# Mutating a minibinder against a Plasticicumulans arsenate reductase

The target is arsenate reductase from Plasticicumulans.

Target sequence: MNYPLRVLFVSRHNAARSQIAEALLRRIGGQDFMVASAGTECGVLDPLAQRVLADAGVDISGQLSKPIETYFGQEFDYVITLCDRSRENLPDFPGDWRHVHWDFPDPTEADSDPASRLTDMKHLLTELAIRLRGWVEMEHHRLAAAGLVAHDQRPAVV

Starting binder sequence: MELSKEEVKALLRLFRKAAFDEDQEYSEEEKIMFMFMMRFYLEENGGNMSEEDVKELRKLLREFIRRNPGAERALARYVFRFRQ

All structures and binding changes here are a computational model's predictions, not measurements.

## L to F at position 3 and F to Y at position 40

With these two mutations, predicted binding is weaker. In the binder's N-terminal loop, F3 rests against the target's R133, which the leucine only grazed. On helix 2, Y40 lies against the target's E137 just as F40 did, with no hydrogen bond for its new hydroxyl. Neither change clearly explains the loss, and the starting sequence remains the working design.

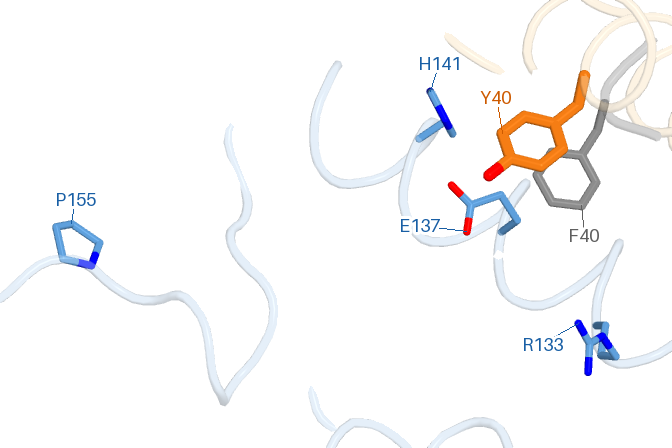
F to Y at position 40 with target R133, E137, H141 and P155; close-ups show the old side chain in gray, the new in orange and target residues in blue. Each close-up shows one of several predicted models, with close polar atoms joined by dashes; a bond that most other predictions lack is treated as absent in the text.

## R to K at position 83

Predicted affinity is essentially unchanged. R83, in the binder's C-terminal tail, only brushes the target's A145, and the lysine finds no lasting partner. There is apparently little to gain or lose here, and the arginine stays.

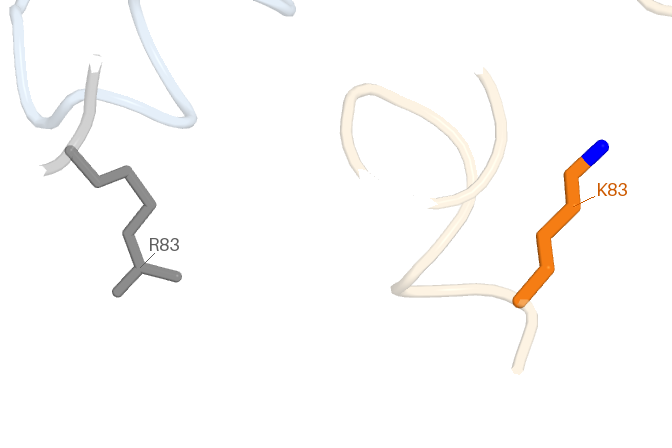
R to K at position 83, with the old binder laid onto the new pose and no target residue near enough to draw.

## L to Q at position 14

This variant is expected to be a stronger binder. On helix 1, the leucine hardly reaches the target's I130 and R131. The glutamine hydrogen-bonds to the target's R131 and to both the side chain and backbone of E127. An amide can donate and accept hydrogen bonds, which probably suits this charged patch better than a hydrocarbon does. Q14 enters the working design.

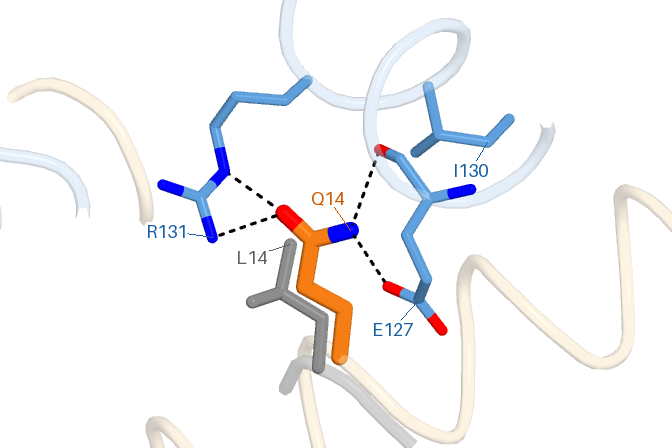
L to Q at position 14, with target E127, I130 and R131.

## M to F at position 33

The predicted effect is neutral. M33, on helix 2, nestles among the target's W102, R131, W135 and M138. The phenylalanine keeps these neighbors and adds G134, while the binder's E30 gains a hydrogen bond to the backbone of target H101. The site seems to accept either large hydrophobic residue, and the methionine is retained.

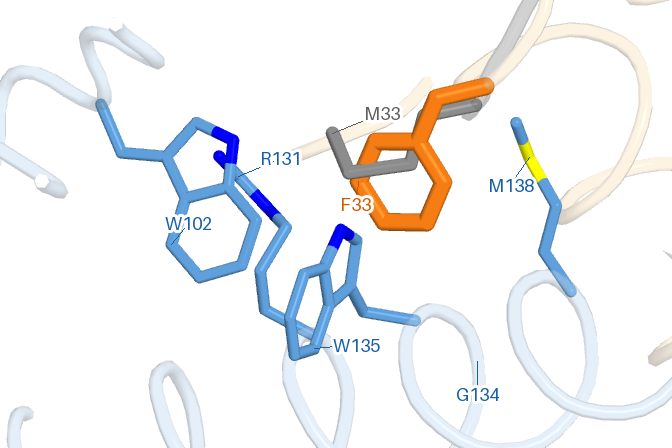
M to F at position 33, with target W102, R131, G134, W135 and M138.

## F to V at position 36 and R to V at position 81

Predicted affinity falls sharply, and the model can no longer place the binder reliably. F36, on helix 2, had covered the target's E137, M138 and H141, a span that a short, branched valine is unlikely to fill. The binder's R81 had no stable contact, so losing the ring is the likelier cause, although the pairing leaves that unproven. Both mutations are dropped.

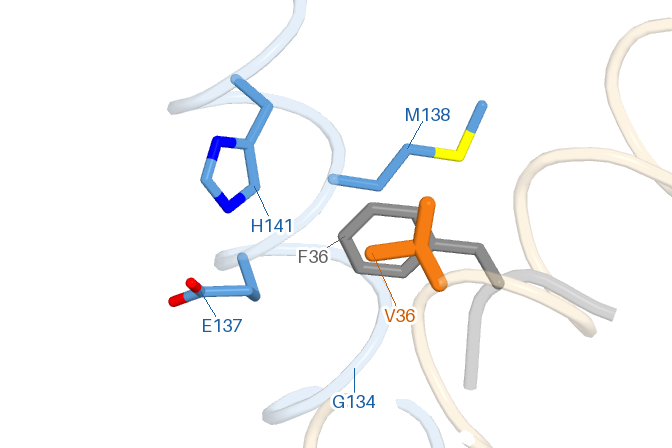
F to V at position 36, with target G134, E137, M138 and H141.

## E to Y at position 29 and Y to F at position 78

Here predicted binding is stronger. E29, on helix 2, formed a salt bridge with the target's R142 but also sat near the like-charged E139. The tyrosine hydrogen-bonds to the target's Y78, W135 and E139, and fits against that same Y78 along with R98, V100 and M138.

On helix 4, the binder's own residue 78 gives up a hydrogen bond to target R142 as it loses its hydroxyl, but its ring still leans on R142 and now meets M138. The binder's E30 also bonds to the backbone of target H101. Trading charge repulsion for a well-anchored ring plausibly drives the gain, though neither mutation is tested alone. Both join the working design.

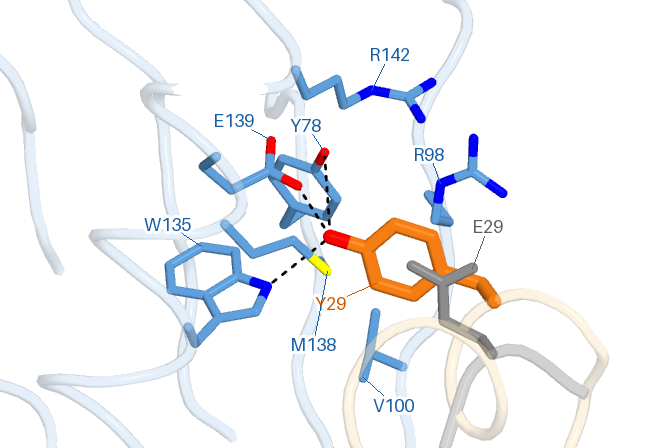
E to Y at position 29, with target Y78, R98, V100, W135, M138, E139 and R142.

## M to A at position 37

This variant is expected to be a much weaker binder, and it has no dependable docked arrangement. M37 reaches from helix 2 to the target's I130, R131 and G134. Glycine has no side chain, so it leaves a hollow on the target helix that methionine can fill and alanine probably cannot. M37 stays.

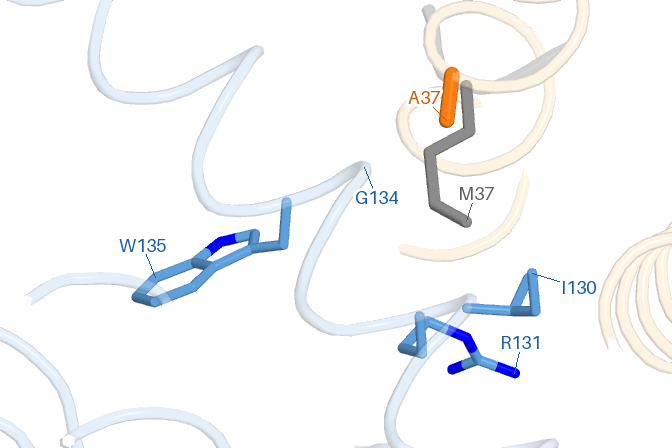
M to A at position 37, laid onto the earlier design's pose, with target I130, R131, G134 and W135.

## M to F at position 33 and R to K at position 81

Predicted binding holds about level. F33 touches the same target residues as the methionine, and tail position 81 stays clear of the target with either basic side chain. The binder's F40 takes over the contact with target G134 from M37, and its A10 leaves target T126. These shifts appear to matter little, and the working design stands.

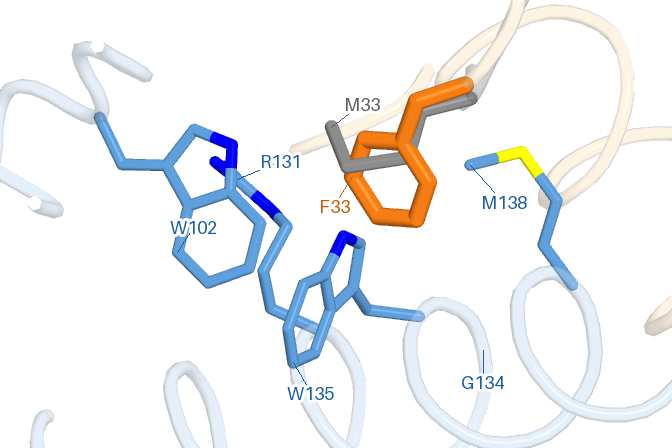
M to F at position 33, with target W102, R131, G134, W135 and M138.

## E to R at position 7 and L to W at position 11

The predicted effect is strongly negative, with no trustworthy placement of the binder. Both positions lie on helix 1 and touch the target's I130; E7 also meets T126 and forms a salt bridge with R133. An arginine would set a positive charge beside R133, and a tryptophan may be too bulky against I130. Either could be responsible, and neither is kept.

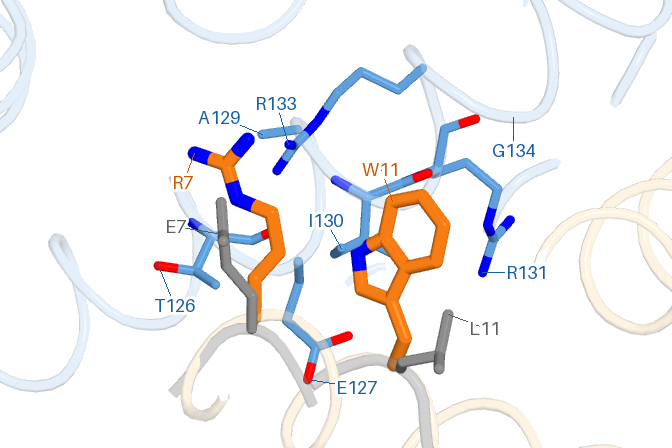
E to R at position 7 and L to W at position 11, laid onto the earlier design's pose, with target T126, E127, A129, I130, R131, R133 and G134.

## M to F at position 33 and V to L at position 79

Predicted affinity stays about where it was. F33 adds target G134 to its neighbors, and L79, on helix 4, reaches the target's H141, whereas the valine only skimmed A145. Meanwhile the binder's L11 and Q14 lose their packing against target I130 and E127, respectively, and G134 again passes from M37 to F40. Gains and losses may cancel, and the pair is set aside.

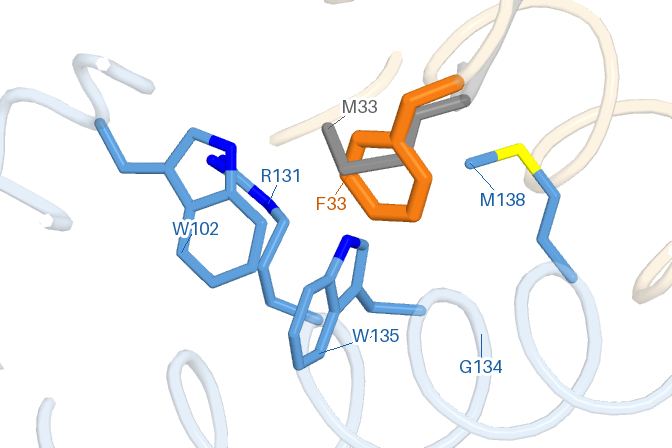
M to F at position 33, with target W102, R131, G134, W135 and M138.

## M to F at position 33, with Y29 and F78 in place

As a single mutation, this makes no appreciable difference to predicted binding. The ring keeps the methionine's partners and reaches target G134, which also gains the binder's F40 but loses M37. The larger side chain seems to redistribute the packing without improving it, so M33 remains.

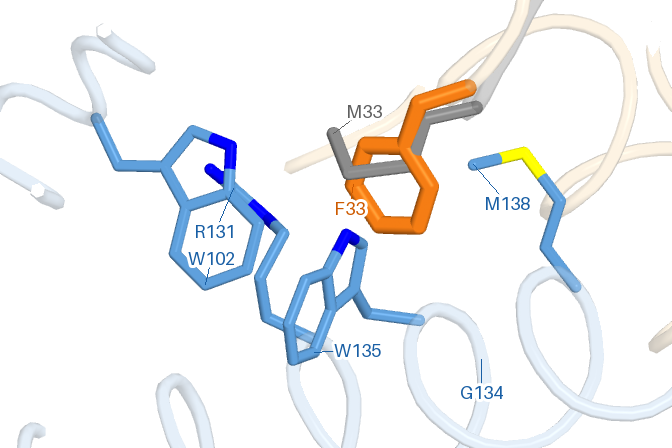
M to F at position 33, with target W102, R131, G134, W135 and M138.

## F to Y at position 82

This variant is expected to bind about as well as the working design. Neither ring at this tail position holds a persistent contact with the target, so the hydroxyl presumably has nothing to contribute. F82 is kept.

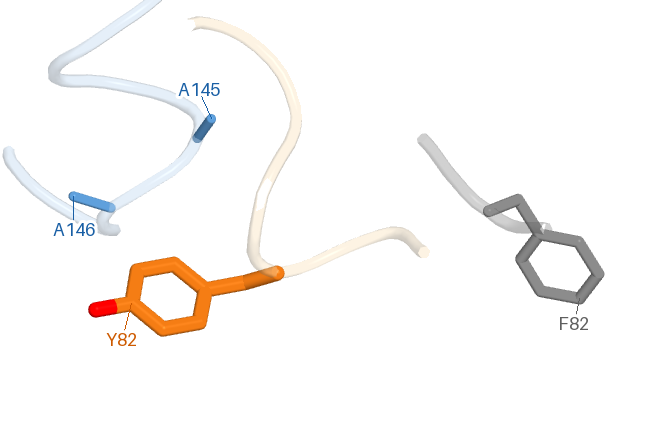
F to Y at position 82, with the old binder laid onto the new pose, beside target A145 and A146.

## Q to N at position 14 and F to E at position 36

Predicted affinity falls. The shorter N14 still hydrogen-bonds to the target's R131 and E127 backbone, but loses the bond to the E127 side chain and the packing against that residue. E36 touches only target M138, giving up E137 and H141, and brings a negative charge to an already acidic stretch.

Elsewhere, the binder's K17 bonds to the backbone of target D103 and M37 reaches W135, while E7 and M33 lose target I130 and R131, respectively. Both mutations could contribute to the decline, and both are discarded.

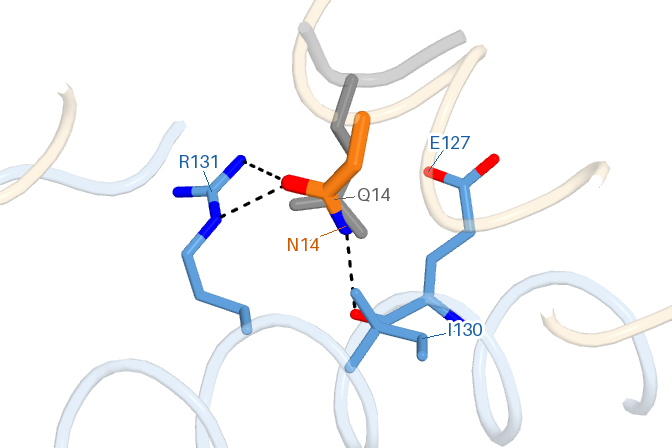
Q to N at position 14, with target E127, I130 and R131.

## F to E at position 80

The predicted effect is negligible. Neither side chain engages the target consistently from this tail position, which probably explains why so drastic a change in chemistry is tolerated. The binder's M1 and F82 pick up contacts with target R133 and A145, respectively, without evident benefit. The working design keeps F80.

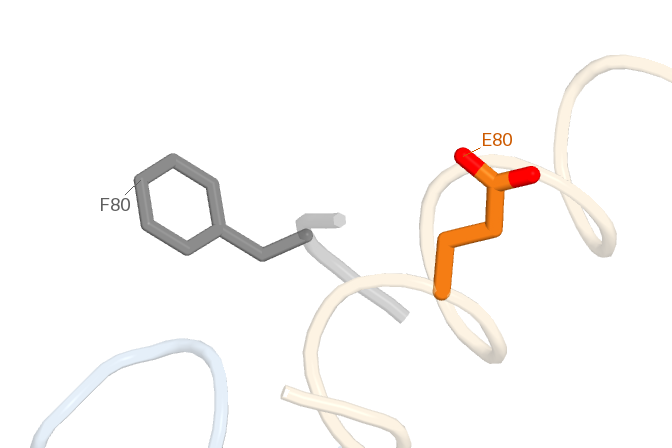
F to E at position 80, with the old binder laid onto the new pose and no target residue near enough to draw.

## M to R at position 37 and V to I at position 79

Predicted binding is far weaker, and no convincing complex emerges. Arginine would push a charge into the hollow at target G134, right beside the positive R131. The binder's V79 is peripheral and tolerated leucine earlier, so position 37 is the main suspect, though it is not isolated here. Neither mutation is adopted.

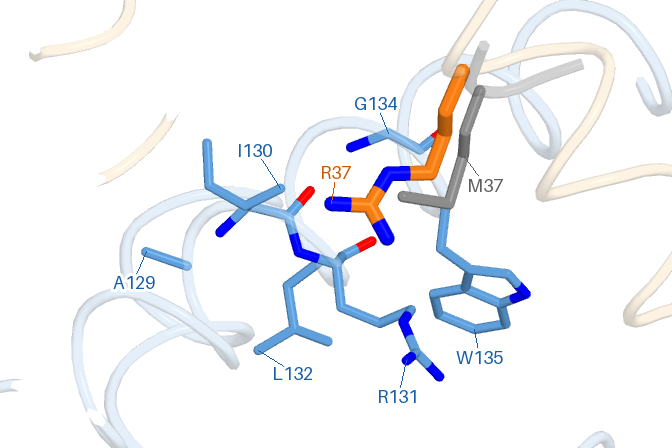
M to R at position 37, laid onto the earlier design's pose, with target A129, I130, R131, L132, G134 and W135.

## The resulting design

The best design carries L to Q at position 14, E to Y at position 29 and Y to F at position 78. It is expected to be a much stronger binder than the starting sequence, and its interface is modelled with confidence.

Final binder sequence: MELSKEEVKALLRQFRKAAFDEDQEYSEYEKIMFMFMMRFYLEENGGNMSEEDVKELRKLLREFIRRNPGAERALARFVFRFRQ

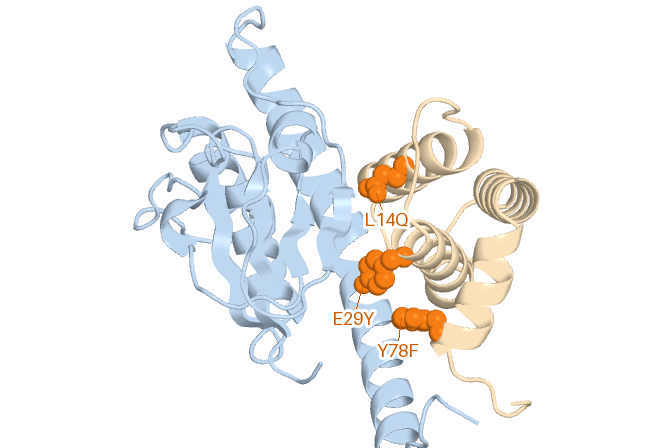
The whole final complex, with the target in pale blue, the binder in pale orange and side chains that differ from the start as orange spheres.

## What this target wants from a binder

The predictions favor a hydrophobic face on binder helix 2, laid along the target helix from I130 to H141. That means methionine at 37 over target G134, an aromatic ring at 36, and methionine or phenylalanine at 33, supported by the binder's F34, F40 and Y41.

Around this core, they favor glutamine at 14 to bridge target E127 and R131, and tyrosine at 29 beside target W135 and E139, together with phenylalanine at 78 against target M138 and R142. On helix 1, the binder's E7 and R13 complement target R133 and E127, and L11 covers I130.

The predictions argue against small or charged residues at 36 and 37, and against combining a positive charge at 7 with extra bulk at 11, although only alanine at 37 is tested alone. The mutations tried in the binder's tail, from 80 to 83, offer no predicted gain.